Student: The target is a bacterial DUF2442 domain-containing protein: MIELHPKCVLIPEATRYRKKAVRIIRFDEPDLIIEVQGEGLSYARIVFRDVIGFRVMDEREITEFWNEYSEPNGWLWEVLDGGWLSLEKNRKDFNLLNLPTREFFVVDEFCVNIWCLNEPEIIDLGADPSSTA

The starting nanobody, numbered sequentially rather than by an antibody scheme, is: QVQLQESGGGLVQAGGSLRLSCAASGRTDRIYLYAWFRQTPGKEREFVAAITLKRNQLLYADSVKGRLTISRGNAKNTVSLQMNVLKPDDTAVYYCAALYFRGFRAYPYWGQGTQVTVSS

Predicted starting complex, target first:
């Protein structure tokens, strides 16, 4: 039996967008791209470069986050402990290089946990979500 | 299957330099990053440096910043570790590692290791 107690910190650059919806989750190997629509037709692209892994799960399957990290409190977090990475490290056959891996967490109806080495880049798309990177 | 072979280890006096090299063979098309680790007897393997192949992101352990430099080698599927201003505490077996990307996860492969000994 494994009980998870996430400890997260808010990514402050994302707070400028009052997110209404995640529009796109796209794996463009090796990067994971998440595009969001904020209030007032304000769009942003979040780029996680060189991802080590990610999962997309219904918010109802990951309730360990909702005491403190539900959407009224923020929508883009770094998970410092007690999240998906901590869970996977408990598997007998988990086979990591022990890299200094960071975990990020995007809140929506389908939540995304991401493993990578560095913070994501947040790109302002303004009112035109069709701009290319 | 990926095989990794380190070279360039040896004995060097404190303050000296060494350059380690690692060559990958086999199914190398999906190698995501190379890393160097080191290990002294009785201790766990310690991260030293990593470089990602598509975006060239670099990462170093705090203990080696400014002295050790990871880079892509001149030959295809190689990585190097330039080691400068070496200290006796750098004495260890150095291991090359590669993360091999498959699906939405990466899997590690390890080399056999090369000994670096720094004398005072």
């Amino acid at each position: 039996m494994i009980e998870l107690h996430p400890k997260c910190v808010l990514i402050p650059e994302a707070t400028r967008y009052r997110k209404k919806a995640v529009r796109i989750i796209r794996f463009d190997e090796p990067d994971l791209i998440i595009e969001v629509q904020g209030e007032g037709l304000s769009y942003a692209r979040i780029v996680f470069r060189d991802v080590i892994g990610f999962r997309v799960m219904d918010e109802r399957e990951i309730t360990e986050f909702w005491n403190e990290y539900s959407e009224p409190n923020g929508w883009l977090w770094e998970v410092l402990d007690g999240g998906w990475l901590s869970l996977e490290k408990n598997r007998k056959d988990f086979n990591l290089l022990n890299l200094p891996t960071r975990e990020f967490f995007v809140v929506d109806e389908f939540c995304v946990n991401i493993w990578c080495l560095n913070e994501p880049e947040i790109i302002d798309l303004g009112a035109d979500p069709s701009s290319t990177a | 299957q990926v095989q990794l072979q380190e070279s360039g280890g040896g004995l060097v006096q404190a303050g000296g330099s060494l350059r380690l090299s690692c060559a990958a063979s086999g199914r190398t098309d999906r190698i995501y990053l190379y890393a160097w680790f080191r290990q002294t007897p009785g201790k766990e393997r310690e991260f030293v440096a990593a470089i990602t192949l598509k975006r060239n992101q670099l990462l170093y352990a705090d203990s080696v910043k400014g002295r050790l430099t990871i880079s892509r080698g001149n030959a295809k599927n190689t990585v190097s570790l330039q080691m400068n201003v070496l200290k006796p505490d750098d004495t260890a077996v150095y291991y090359c590692a590669a993360l091999y990307f498959r699906g939405f996860r990466a899997y590690p492969y390890w080399g056999q290791g090369t000994q670096v000994t720094v004398s005072s």

How does it sit?

Tutor: It has no reliably predicted position on the target. All structures and binding effects here are computed, not measured.

Student: Would you expect Leu99Ile, in the binder's CDR3, to destabilise the complex?

Tutor: No, the complex is likely much more stable, making this design the current lead. A defined pose emerges, with Ile99 against target Leu97. Isoleucine branches nearer the backbone and may shape the loop better, though the contact alone cannot explain so large a gain.

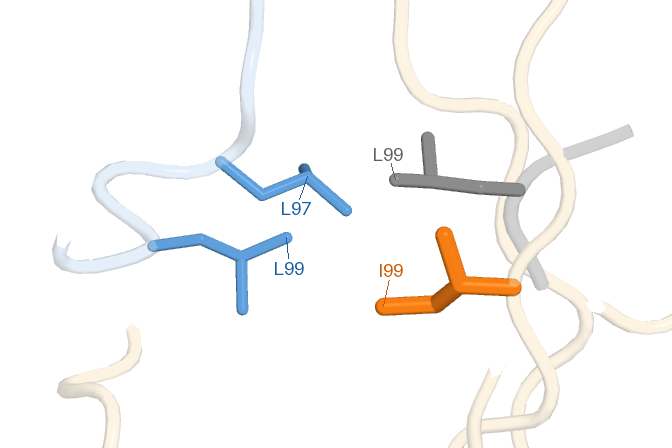
Leu99Ile beside target Leu97 and Leu99, with the old side chain gray, the new orange and target residues blue. Here and below, any dashes link polar atoms that lie close in one sampled model; a bond that most other predictions lack is treated as absent in the text.

Student: Is Arg55Ala, in CDR2, predicted to strengthen or weaken binding?

Tutor: Neither; predicted binding stays about the same, so the lead stands. Arginine touches target Pro30, Arg49 and Asp50 and forms a salt bridge with Asp31, while alanine touches only Arg49. Losing the bridge may be offset by removing a positive charge beside Arg49.

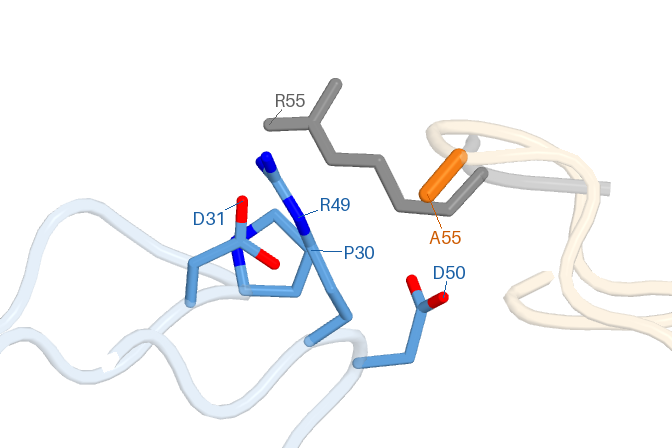
Arg55Ala with target Pro30, Asp31, Arg49 and Asp50.

Student: Which way does Tyr32Phe, in CDR1, shift affinity?

Tutor: Upward; affinity likely rises, and we keep the mutation. Tyrosine hydrogen-bonds to the backbone of target Asp50 and Val51, whereas phenylalanine rests against both and reaches Ile52. Nonpolar packing seems worth more here than those bonds.

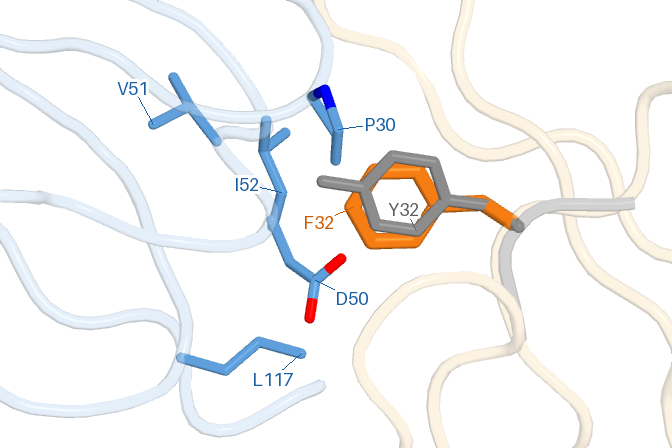
Tyr32Phe with target Asp50, Val51 and Ile52.

Student: Would Leu33Asp, next door, destabilise the complex?

Tutor: Yes, likely severely, so it is dropped. Leucine only grazes target Leu99 and Leu117, yet with aspartate no dependable pose remains. A charge may be poorly tolerated near those hydrophobic residues.

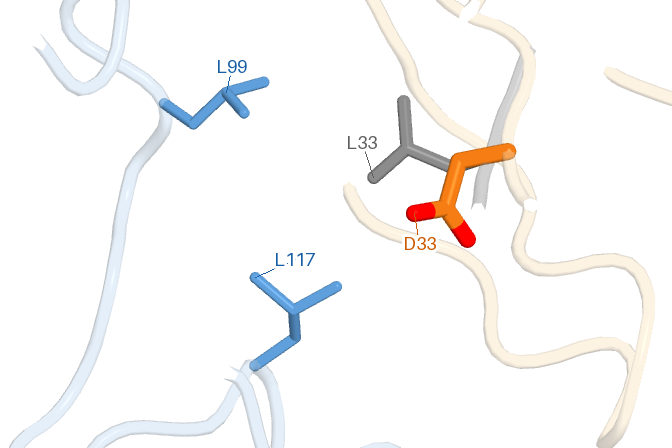
Leu33Asp, laid onto the earlier pose, with target Leu99 and Leu117.

Student: Does Phe32Tyr with Asn56Asp strengthen or weaken binding?

Tutor: The pair is predicted to weaken it and is discarded. Tyrosine regains its backbone bonds but loses target Ile52, while CDR2 position 56 makes no lasting contact either way. This fits the earlier preference for phenylalanine, though Asp56 may contribute.

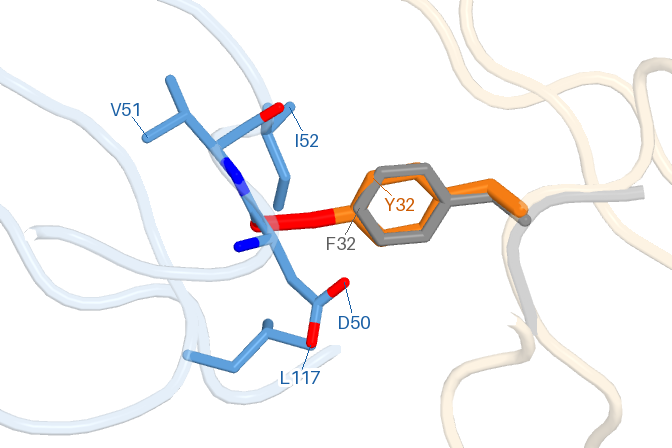
Phe32Tyr with target Asp50, Val51 and Ile52.

Student: Predict how Phe32Leu with Arg55Asn shifts affinity.

Tutor: Affinity likely rises, giving a new lead. Leu32 keeps target Asp50 and trades Val51 and Ile52 for Pro30. Asn55 hydrogen-bonds to target Asp31 and Asp50 without putting a like charge near Arg49. That seems a good match, but either mutation could supply the gain.

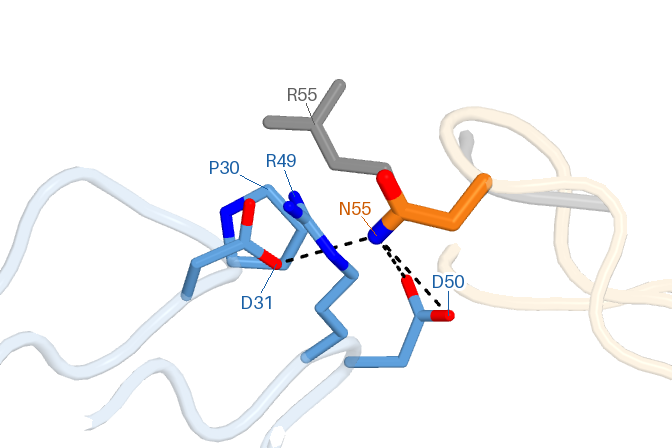
Arg55Asn with target Pro30, Asp31, Arg49 and Asp50.

Student: Would you expect Arg105Tyr with Ala106Gly, in CDR3, to destabilise the complex?

Tutor: Yes, it is likely destabilised, so neither stays. Position 105 exchanges a salt bridge with target Asp93 for packing against Trp115. Position 106 leaves target Leu96 and Leu97, and its backbone bond moves from Asn95 to Ile52. Binder Phe101 also loses its hydrophobic partners, suggesting a rearranged loop.

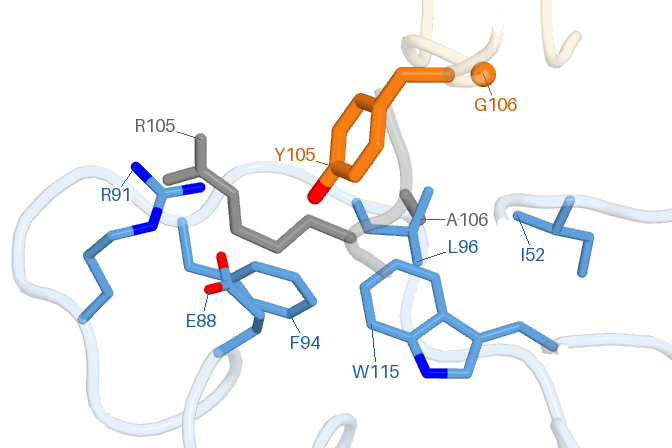
Arg105Tyr and Ala106Gly near target Ile52, Leu96 and Trp115, with the old binder laid onto the new pose.

Student: Is Leu32Val with Phe101Gly predicted to strengthen or weaken binding?

Tutor: Predicted to weaken it greatly; the current lead holds. The variant has no trustworthy pose. Valine shortens the side chain touching target Pro30 and Asp50, and glycine removes a CDR3 ring nestled among target Ile52, Leu96 and Leu99. Either loss of bulk could matter.

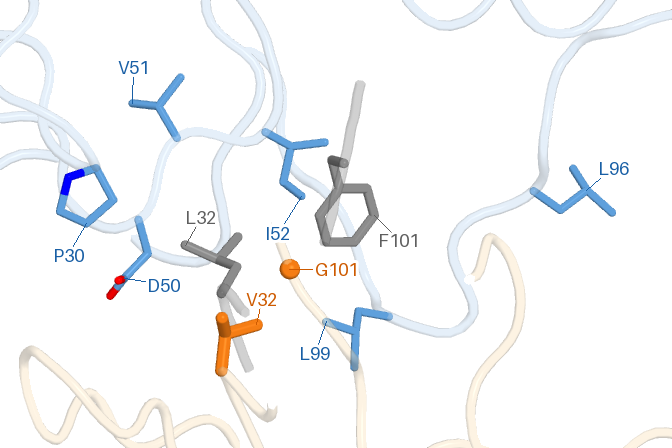
Leu32Val and Phe101Gly with target Pro30, Asp50, Ile52, Leu96 and Leu99.

Student: In which direction does Pro108Ala, in CDR3, move affinity?

Tutor: Neither; affinity is likely about unchanged, and proline stays. Proline lies against target Leu97, which alanine only brushes, so that contact appears to contribute little.

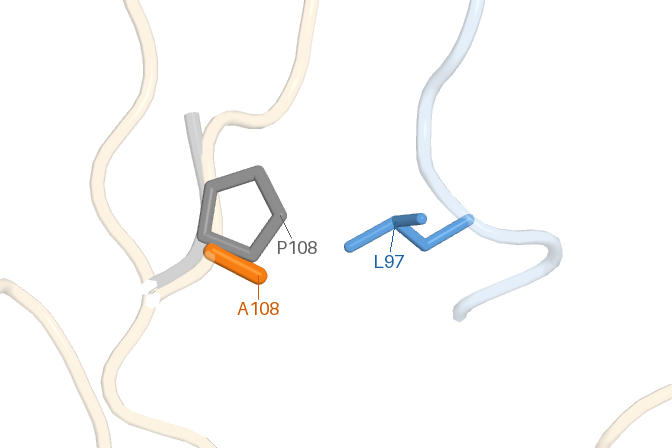
Pro108Ala with target Leu97.

Student: Would Leu32Phe with Phe101His destabilise the complex?

Tutor: Yes, a large loss of stability is expected, so both are rejected. The binder shifts, with Phe32 meeting target Asp50 and Leu97. His101 leaves the hydrophobic patch and just skims target Pro30. Since an earlier lead carries Phe32, the more polar histidine is the likelier cause.

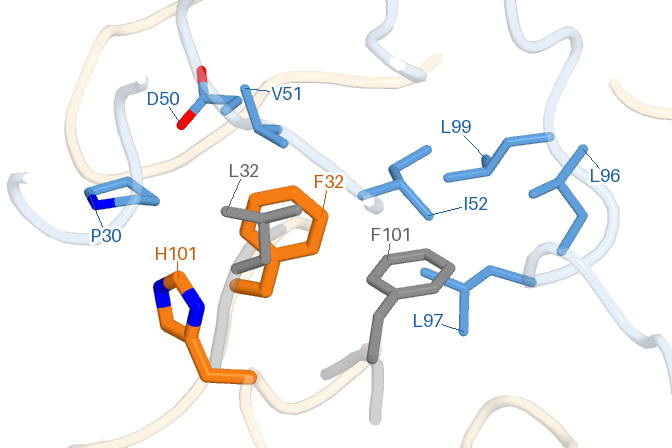
Leu32Phe and Phe101His with target Pro30, Asp50, Ile52, Leu96, Leu97 and Leu99.

Student: Does Leu59Val with Phe104Leu strengthen or weaken binding?

Tutor: Predicted to strengthen it, and this becomes the current lead. In CDR2, Val59 keeps target Pro100 and adds Leu117. In CDR3, Leu104 keeps target Trp84 and Trp115, adding Glu88 and a backbone hydrogen bond to Arg91. Binder Leu58 also gains a backbone bond to target Asn118. Smaller side chains may allow closer seating, though their shares cannot be separated.

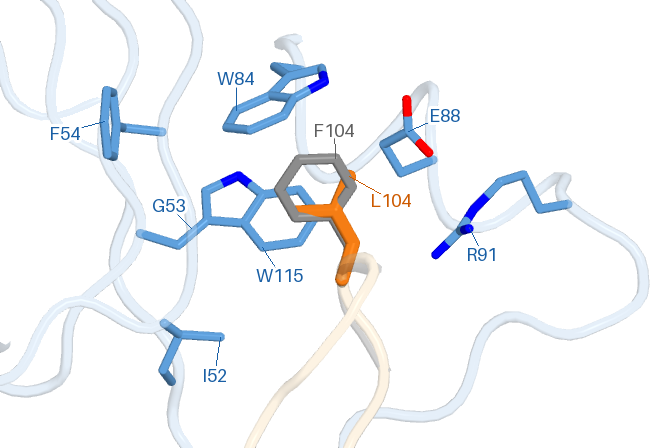
Phe104Leu with target Trp84, Glu88, Arg91 and Trp115.

Student: Which way does Thr52Gln, in CDR2, shift affinity?

Tutor: Downward; affinity likely drops, so threonine remains. Glutamine reaches target Leu117 and still touches Asp50, but loses threonine's hydrogen bond to it. Binder Leu32 also leaves target Pro30 and Asp50, so the longer side chain may push the surfaces apart.

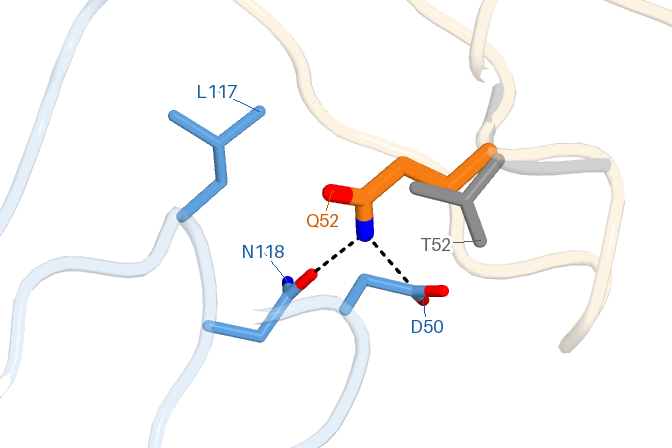
Thr52Gln with target Asp50, Leu117 and Asn118.

Student: Would you expect Gly103Met with Pro108Phe, in CDR3, to destabilise the complex?

Tutor: Yes, likely by a wide margin, and the lead is unchanged. Met103 loses glycine's backbone bond to target Arg91. Phe108 gives up target Leu97 for glancing contact with Asn95 and Leu99, and binder Phe37 also loses that leucine. Added bulk at either position may displace the loop.

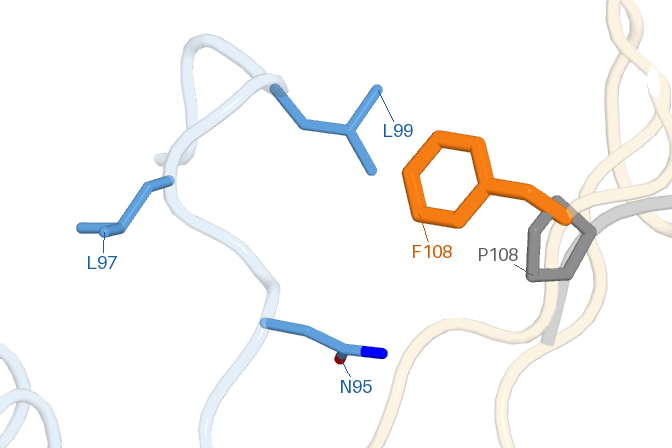
Pro108Phe with target Asn95, Leu97 and Leu99.

Student: Is Phe101Asp predicted to strengthen or weaken binding?

Tutor: Predicted to weaken it sharply, so phenylalanine stays. Aspartate finds no stable partner, abandoning target Ile52, Leu96 and Leu99. This mutation isolates position 101 and, like the glycine and histidine designs, suggests that the patch needs a large hydrophobic side chain.

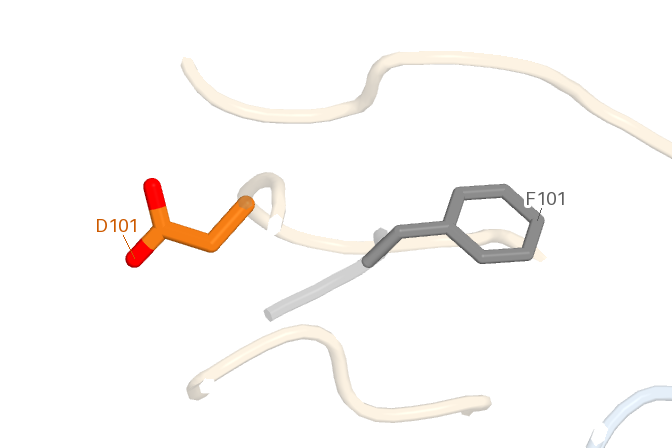
Phe101Asp, with the old binder laid onto the new pose and no target residue near enough to draw.

Student: Predict the affinity shift for Asn55Arg with Leu104Phe.

Tutor: Downward; affinity likely falls, and neither reversion is kept. Arg55 swaps hydrogen bonds for the salt bridge with target Asp31, again approaching positive Arg49. Phe104 keeps both target tryptophans and adds Gly53, but loses Glu88 and the Arg91 bond. This supports Asn55 and Leu104 together, without singling out either.

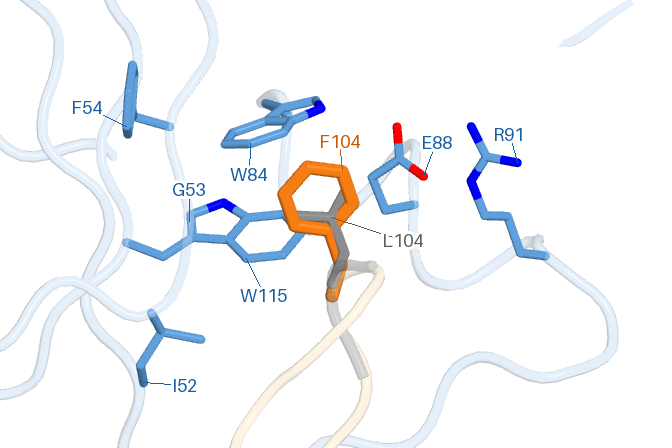
Leu104Phe with target Gly53, Trp84, Glu88, Arg91 and Trp115.

Student: Would Gly103Asn destabilise the complex?

Tutor: No, stability likely stays about the same, and glycine is retained. The backbone bond to target Arg91 fades to a faint touch, and binder Arg105 loses its salt bridge with target Asp93. Arg105 also escapes Arg91's like charge, which may compensate.

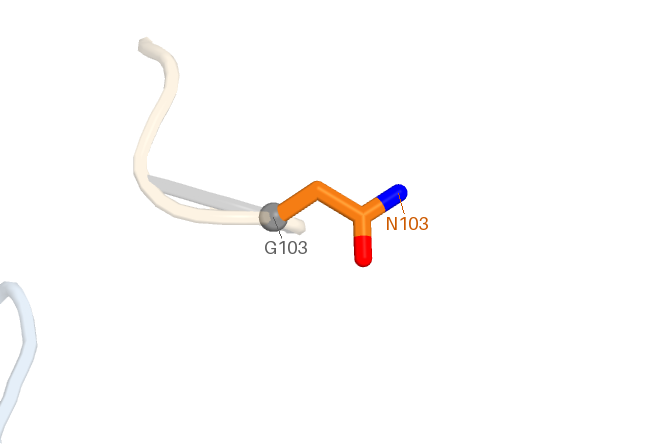
Gly103Asn, with no target residue close enough to show.

Student: Which design is best overall?

Tutor: The one carrying Tyr32Leu, Arg55Asn, Leu59Val, Leu99Ile and Phe104Leu, with a confidently modelled interface and far better predicted binding than the start: QVQLQESGGGLVQAGGSLRLSCAASGRTDRILLYAWFRQTPGKEREFVAAITLKNNQLVYADSVKGRLTISRGNAKNTVSLQMNVLKPDDTAVYYCAAIYFRGLRAYPYWGQGTQVTVSS

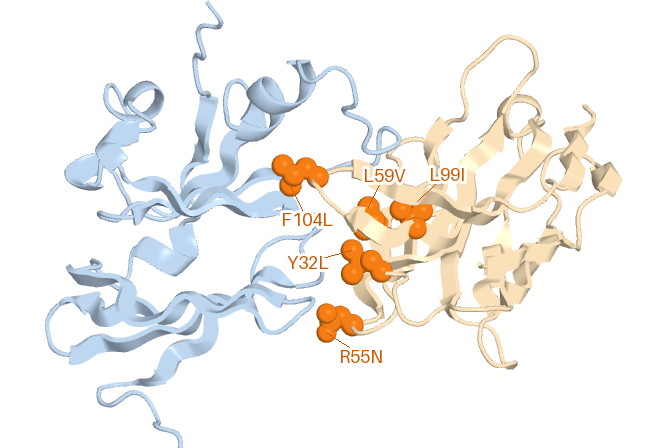
The final complex, with the target pale blue, the binder pale orange and side chains changed from the start as orange spheres.

Student: What does this target want from a binder?

Tutor: The predictions favor hydrophobic cover for its leucine-rich loop: Phe101 against target Ile52, Leu96 and Leu99, and Ile99 against target Leu97, with framework Phe37 and Phe47 alongside. Around target Asp50, they favor short, neutral hydrogen-bonders, Thr52 and Asn55, plus a nonpolar residue at binder position 32. They also favor, as a pair, Val59 by target Pro100 and Leu117, and Leu104 against target Trp84 and Trp115. They argue against aspartate at binder position 33, small or polar residues at 101, glutamine at 52, and bulk at 103 and 108 together.